# Fitting a nanobody to a four-helix bundle

A helical surface that mixes hydrocarbon side chains with charged and polar ones poses a double problem: a binder must exclude water from the former while giving the latter either a partner or access to solvent. The site considered here belongs to a four-helix bundle protein from Candidatus Jorgensenbacteria, and the binder is a nanobody (VHH).

Target sequence: MQNTIFKLSKYKQILNVASELLRAKEWSNNQEMFQASLERALGLVDLLLTDPKWQDNYYFLLVLREEISKVYVKKQSIADMLKVL

Starting nanobody: QVQLVESGGGVVQPGRSLRLSCAASGSNVRILMMGWYRQAPGKQRELVASIVVARGLTNYADSVKGRFTISRDNSKNTMYLQMNSLKPEDTAVYYCYAFVRLSADEDNLDFGEYWGQGTQVTVSS

Backbone model:
Amino acid sequence: MQNTIFKLSKYKQILNVASELLRAKEWSNNQEMFQASLERALGLVDLLLTDPKWQDNYYFLLVLREEISKVYVKKQSIADMLKVL
Amino acid sequence: QVQLVESGGGVVQPGRSLRLSCAASGSNVRILMMGWYRQAPGKQRELVASIVVARGLTNYADSVKGRFTISRDNSKNTMYLQMNSLKPEDTAVYYCYAFVRLSADEDNLDFGEYWGQGTQVTVSS
Repeated sequence: MQNTIFKLSKYKQILNVASELLRAKEWSNNQEMFQASLERALGLVDLLLTDPKWQDNYYFLLVLREEISKVYVKKQSIADMLKVL
Repeated sequence: QVQLVESGGGVVQPGRSLRLSCAASGSNVRILMMGWYRQAPGKQRELVASIVVARGLTNYADSVKGRFTISRDNSKNTMYLQMNSLKPEDTAVYYCYAFVRLSADEDNLDFGEYWGQGTQVTVSS
């Protein structure tokens, strides 16, 4: 059940999420690719919530997931969300 | 890089209070999450309190709820832990922790984790 991303430190794990968010920003003019990038980011956050390294800090992941979800459902721009990070 | 410096530890009698400070230094640093951990001799490090900065969302260990309060002074880039009604069981080295954004560039996201060197808190008659 071990995922390769669990071998990474917490900050490198967040870098992987951030990479998908930057990809979403690159696809701002292509709704399909934009949504796919956000879906991958959400999937990564959900996976990280199962990594024991986050047991003490999971509130951060929940906040991150909510911020990404707001972008996904168009309640917040990707640019505004990236400023929160 | 980022440095975290704790202060405010000491020796106090049970029932007294202490206030710990953690000063963060470094340019172009945005703190995303901060916390206090403690480690008593022979025990594993444990979370005491944390804060997710964007939402002011705090979390506390059950053993300190109602006695300890985490807070921040954004103007001084400093986090505090107010520790009231101290018990001998609170004796430990207390460590400041921060998870930070290292870049101001919106297109260059980078992050880091940092720990302070620790400050001793001893609660003893």

All structures and binding outcomes here are predicted by computation, and none is measured. Numbering runs sequentially along each chain and follows no antibody scheme. Each mutant is made from the working design, the best so far, and compared with it. Replacements are always in the nanobody.

## R101V

With R101V in CDR3, computed binding goes down sharply. The arginine lies against the target's last residue, L85, and hydrogen-bonds to its backbone. Valine has neither the reach nor a side-chain donor, which may explain why the mutant cannot be placed reliably.

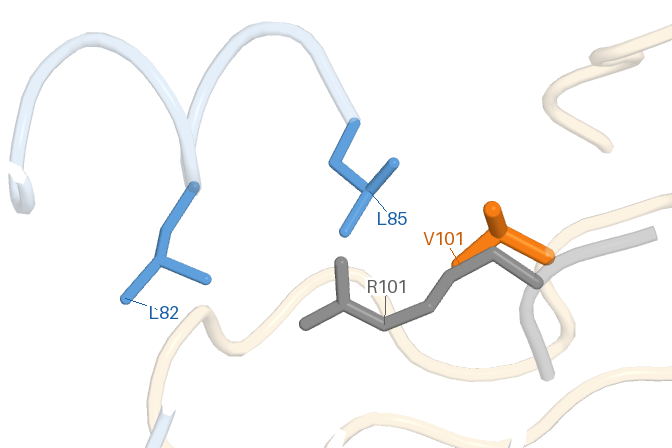
R101V near target L82 and L85, with the old side chain gray, the new one orange and target residues blue. Throughout, dashed lines are the polar contacts of just the one model drawn; the text follows the consensus of the predictions, so the two can differ.

## F111W

The CDR3 mutant F111W ranks far worse. Phenylalanine covers target Y11, I14, L15 and A18 along one helix, whereas tryptophan retains only I14 and A18. The larger ring system probably fits this surface poorly.

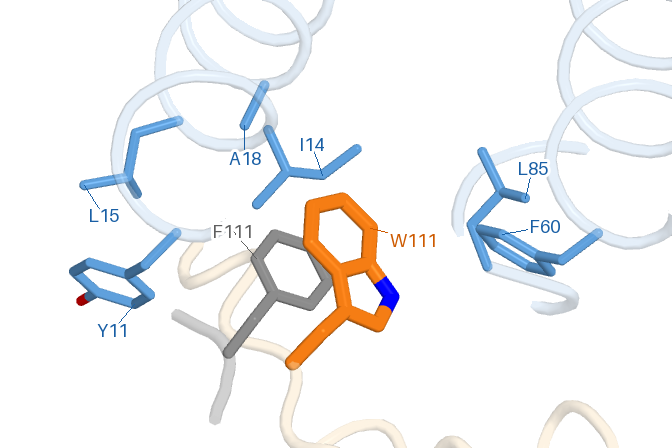
F111W with target Y11, I14, L15 and A18.

## Y97F

Y97F, also in CDR3, is expected to hurt. Removing the hydroxyl removes a hydrogen bond to target K10, and the remaining ring only grazes target N57. Nanobody E113 also stops resting against K10, suggesting that the hydroxyl helps organize this polar patch.

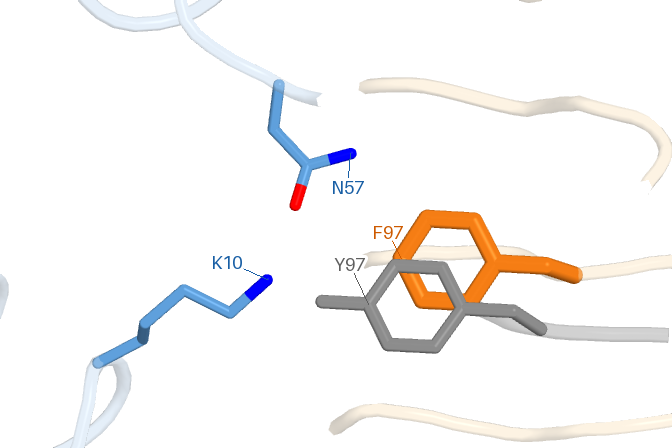
Y97F beside target K10 and N57.

## R55T

R55T in CDR2 is predicted to impair binding severely. Threonine preserves contact with target V63 but gives up salt bridges to target E66 and E67. Those attractions apparently outweigh the cost of holding arginine near the target's positive K70.

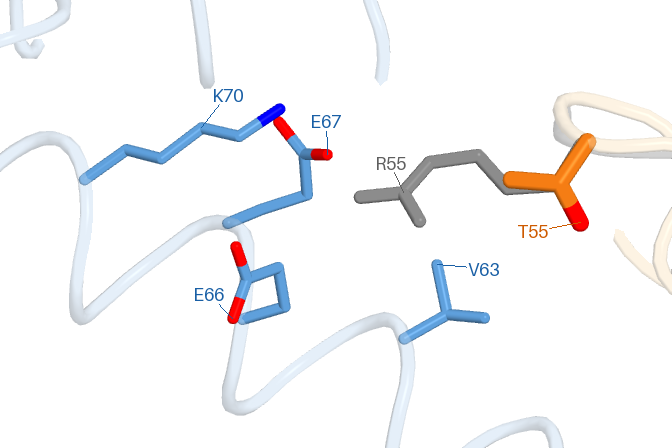
R55T with target V63, E66, E67 and K70.

## R101Y and F111W

Combining R101Y with F111W makes the nanobody far less likely to bind, by the model. The original residues engage target L85 and the Y11 helix, and no dependable arrangement emerges without them. F111W already does badly alone, so the tyrosine's effect is unknown.

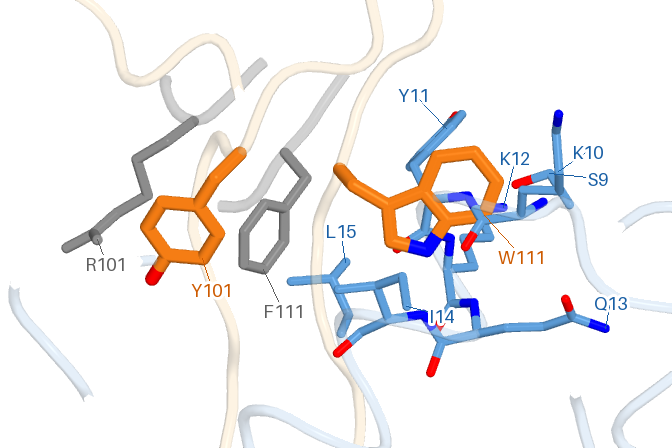
R101Y and F111W laid onto the earlier design's pose, with target residues S9 through L15.

## R30F and L32Y

The CDR1 pair R30F and L32Y ranks far worse. R30 hydrogen-bonds to the backbone of target K83 and L85, while L32 touches target F60 and L85. The mutant's placement is uncertain, and either lost donors or added bulk could be responsible.

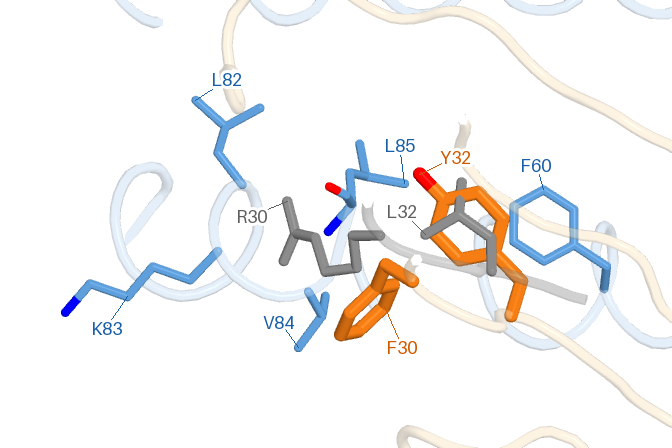
R30F and L32Y near target F60, K83 and L85.

## L32M and V52I

Computed binding goes down with L32M in CDR1 and V52I in CDR2. Methionine still meets target F60 and L85, and isoleucine still meets target Y59, F60 and V63. The contacts do not explain the decline.

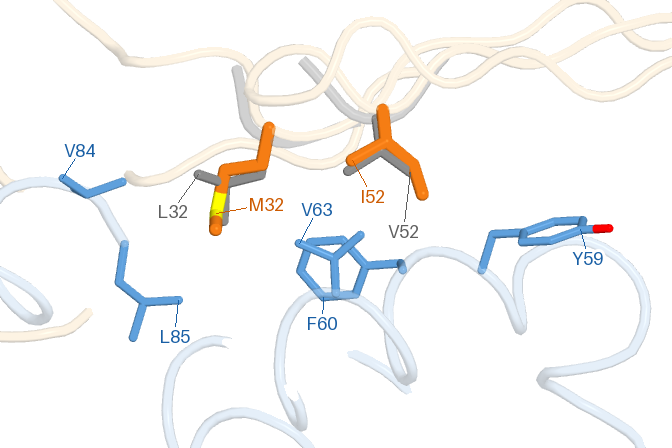
L32M and V52I with target Y59, F60, V63 and L85.

## L109Y and D110E

Together, L109Y and D110E in CDR3 are predicted to improve binding. Tyrosine keeps leucine's contacts with target A18 and L22 and also reaches L85, while position 110 goes from brushing target L15 to having no stable partner. Wider nonpolar coverage is a plausible cause, though neither replacement is tested alone. Both enter the working design.

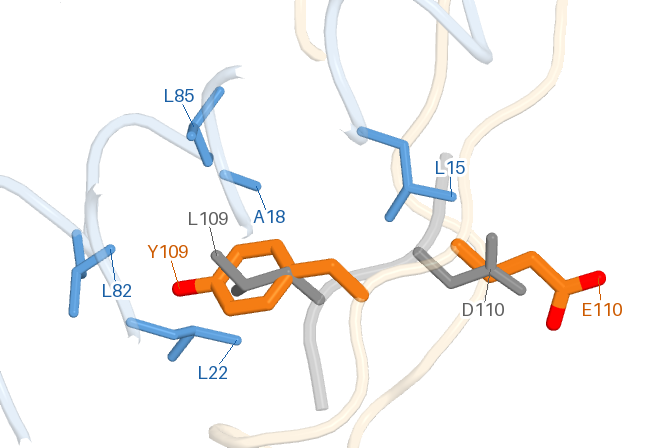
L109Y and D110E with target L15, A18, L22 and L85.

## R55Y and N59L

R55Y with N59L, both in CDR2, is expected to hurt considerably. In the working design, R55 pairs with target E67 and nanobody N59 leans on target Y59. The mutant yields no trustworthy complex. Loss of charge would agree with R55T, but the leucine may contribute.

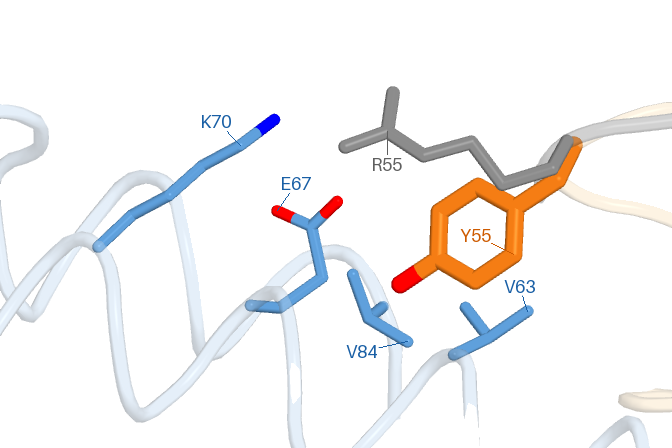
R55Y laid onto the earlier design's pose, near target V63, E67 and K70.

## G112S

G112S in CDR3 leaves computed binding about the same. Glycine and serine both merely skim target Y11, so a small side chain seems tolerable here, despite some packing lost elsewhere. The working design keeps glycine.

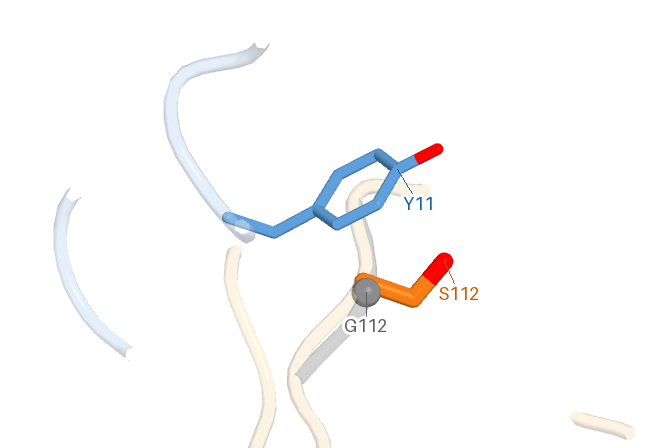
G112S beside target Y11.

## Y97H and F99D

The mutant carrying Y97H and F99D ranks far worse. F99 lies against target K10, Y11, I14 and F60, whereas aspartate hydrogen-bonds to target Y11 and N57. Target K10 also loses its hydrogen bond from position 97 and its salt bridge with nanobody E113. Both the charge in a nonpolar setting and the lost pairings could be costly.

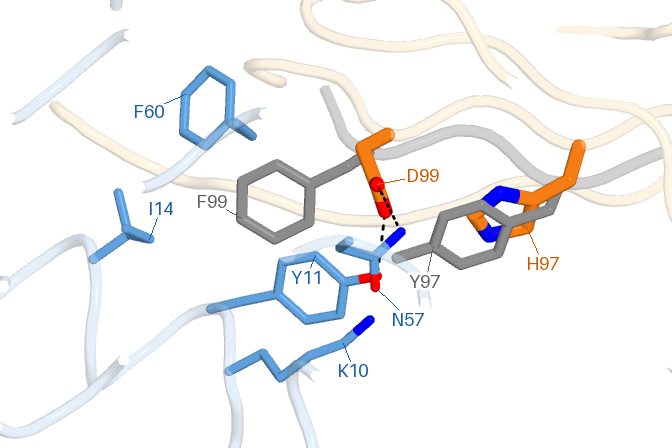
Y97H and F99D with target K10, Y11, I14, N57 and F60.

## F111Y

F111Y is predicted to impair binding. The ring keeps target Y11 and I14 but loses L15, A18 and L85, and nanobody D107 no longer pairs with target K25. Taken with F111W, this suggests a site shaped for phenylalanine, with little tolerance for extra size or polarity.

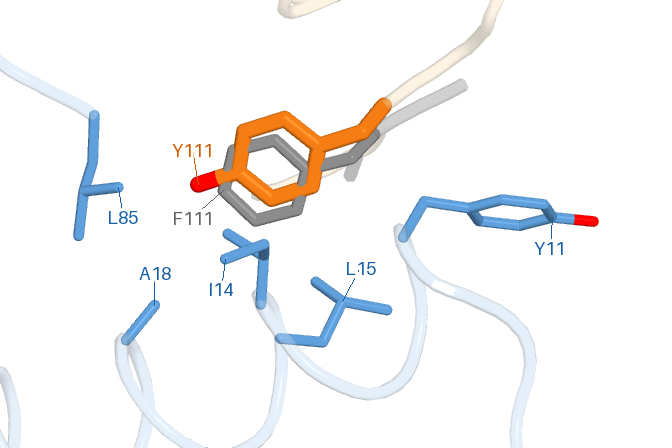
F111Y among target Y11, I14, L15, A18 and L85.

## Y109E

After Y109E, the nanobody is less likely to bind, by the model. Glutamate leaves target A18, L22 and L85 to hydrogen-bond with target Y11, and the nanobody shifts on the bundle. A carboxylate is presumably a poor cover for that hydrocarbon patch.

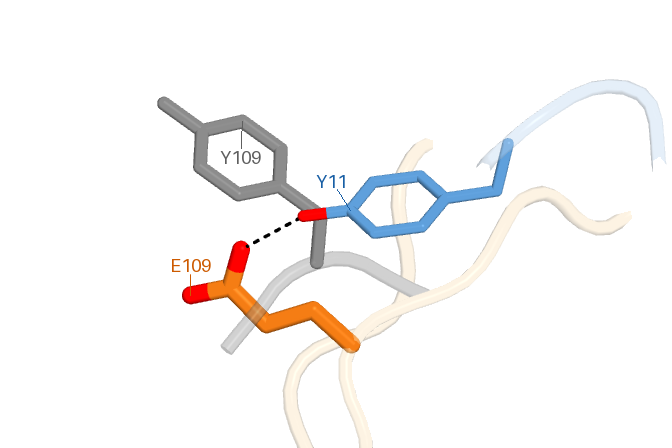
Y109E near target Y11, with the old binder laid onto the new pose.

## L57S

Computed binding goes up with L57S in CDR2. Serine touches target Y59 just as leucine does, so the benefit may be indirect. In the nanobody framework, R45 gains a salt bridge to target D56, Y37 moves its hydrogen bond from target N57 to the D56 backbone, and L47 loses contact with D56. The smaller residue may let the framework settle differently, and it is carried forward.

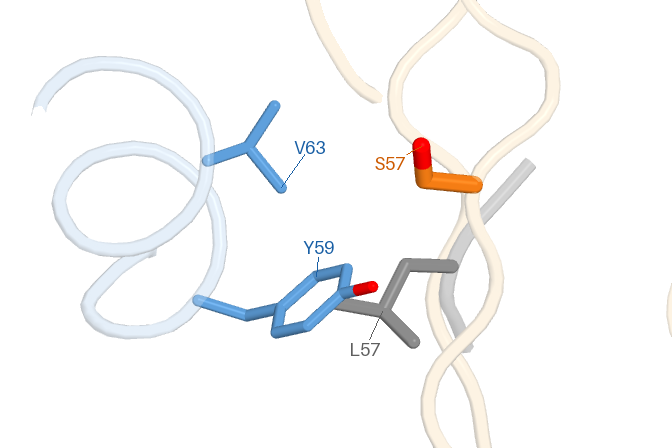
L57S with target Y59 and V63.

## R55S and F99E

Pairing R55S with F99E is expected to hurt greatly. In the current working design, R55 forms salt bridges with target E67 and D80, and F99 rests against target W54 and F60. The mutant has no convincing docked structure, plausibly because it gives up both charge pairing and aromatic packing.

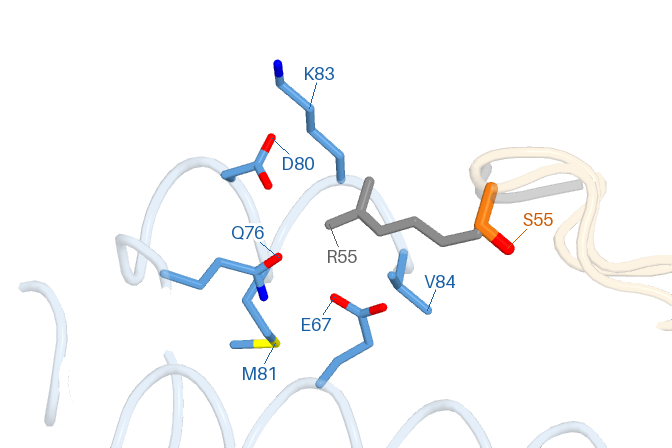
R55S laid onto the earlier design's pose, with target E67, Q76, D80 and V84.

## S57A and Y109P

With S57A and Y109P, the design ranks far worse. Alanine makes only glancing contact with target Y59 and V63, and proline exchanges target A18, L22 and L85 for L15. Uncovering that patch echoes Y109E, and proline may also distort CDR3, but the two replacements' effects cannot be separated.

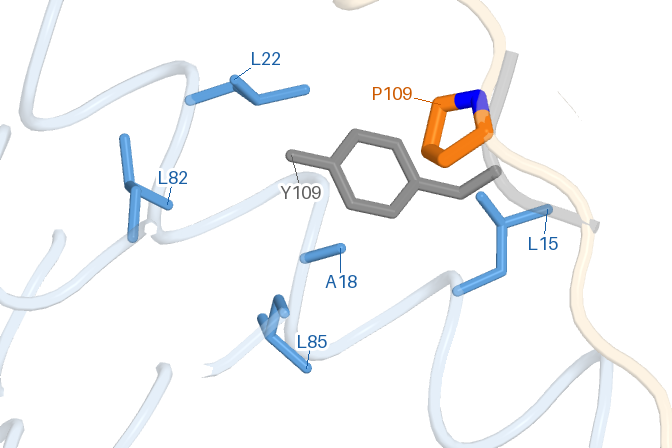
Y109P with target L15, A18, L22 and L85.

## M33Q

M33Q in CDR1 is expected to help. Methionine simply lies against target N57 and F60. Glutamine keeps the F60 contact and adds hydrogen bonds to N57 and the backbone of target D56. An amide of similar length seems well suited to this boundary between polar loop and aromatic helix surface, and Q33 joins the working design.

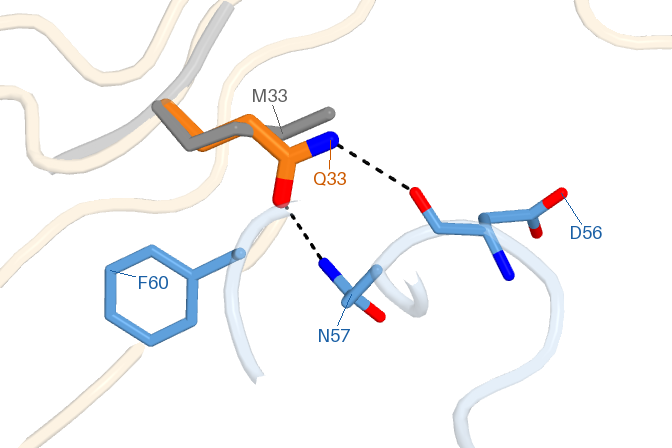
M33Q with target D56, N57 and F60.

## L32Y and V52F

Computed binding drops steeply with L32Y and V52F. Both original side chains touch target F60, with L32 also reaching L85 and V52 reaching Y59 and V63. Two added rings may crowd this region, although the mutant's position is too uncertain to show it.

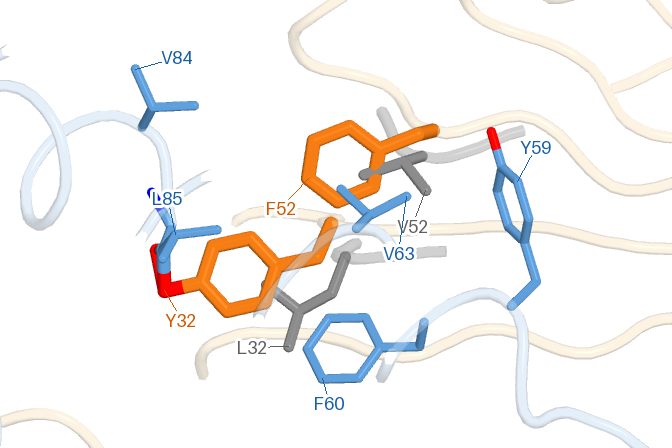
L32Y and V52F near target Y59, F60, V63 and L85.

## R30I and R55N

R30I with R55N is predicted to impair binding markedly. Isoleucine loses the hydrogen bonds to the backbone of target K83 and L85 and finds no lasting contact. Asparagine touches target V63 but forfeits the salt bridges to E67 and D80. Either loss could drive the result.

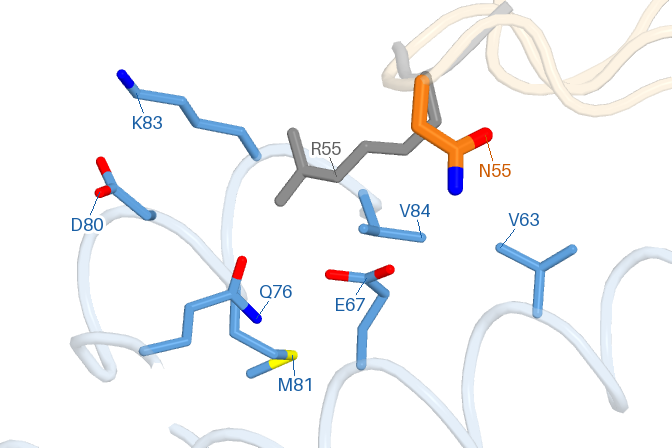
R55N with target V63, E67, D80 and V84.

## What the target asks of a binder

The best design carries M33Q, L57S, L109Y and D110E. It ranks far better than the starting nanobody, and its interface is predicted with confidence.

Final nanobody: QVQLVESGGGVVQPGRSLRLSCAASGSNVRILQMGWYRQAPGKQRELVASIVVARGSTNYADSVKGRFTISRDNSKNTMYLQMNSLKPEDTAVYYCYAFVRLSADEDNYEFGEYWGQGTQVTVSS

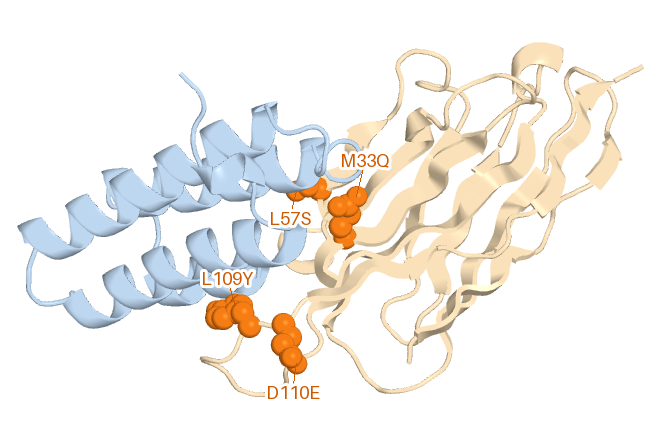
The final complex, with the target pale blue, the nanobody pale orange and side chains that differ from the start as orange spheres.

The predictions favor a closely fitted nonpolar center. Nanobody F111 covers target Y11 and I14, Y109 spans target A18, L22 and L85, and F99 meets target W54 and F60. The modest aliphatic side chains of nanobody L32 and V52 complete the packing around F60.

Around this center, they favor polar groups with specific partners. Nanobody R30 and R101 donate hydrogen bonds to the target's C-terminal backbone, and R55 pairs with target E67 and D80. Nanobody Q33, Y37, R45 and Y97 engage the target's D56–N57 loop, with serine preferred to leucine at nanobody position 57. Nanobody E106 and E113 pair with target K25 and K10, respectively, although neither is tested by replacement.

The predictions disfavor removing the arginine at nanobody position 55 or 101, deleting the Y97 hydroxyl, enlarging F111 or putting an acid at 109. Replacing R30, placing rings at 32 or 52, acids at 99 or proline at 109 also looks unfavorable, though that evidence comes only from double mutants.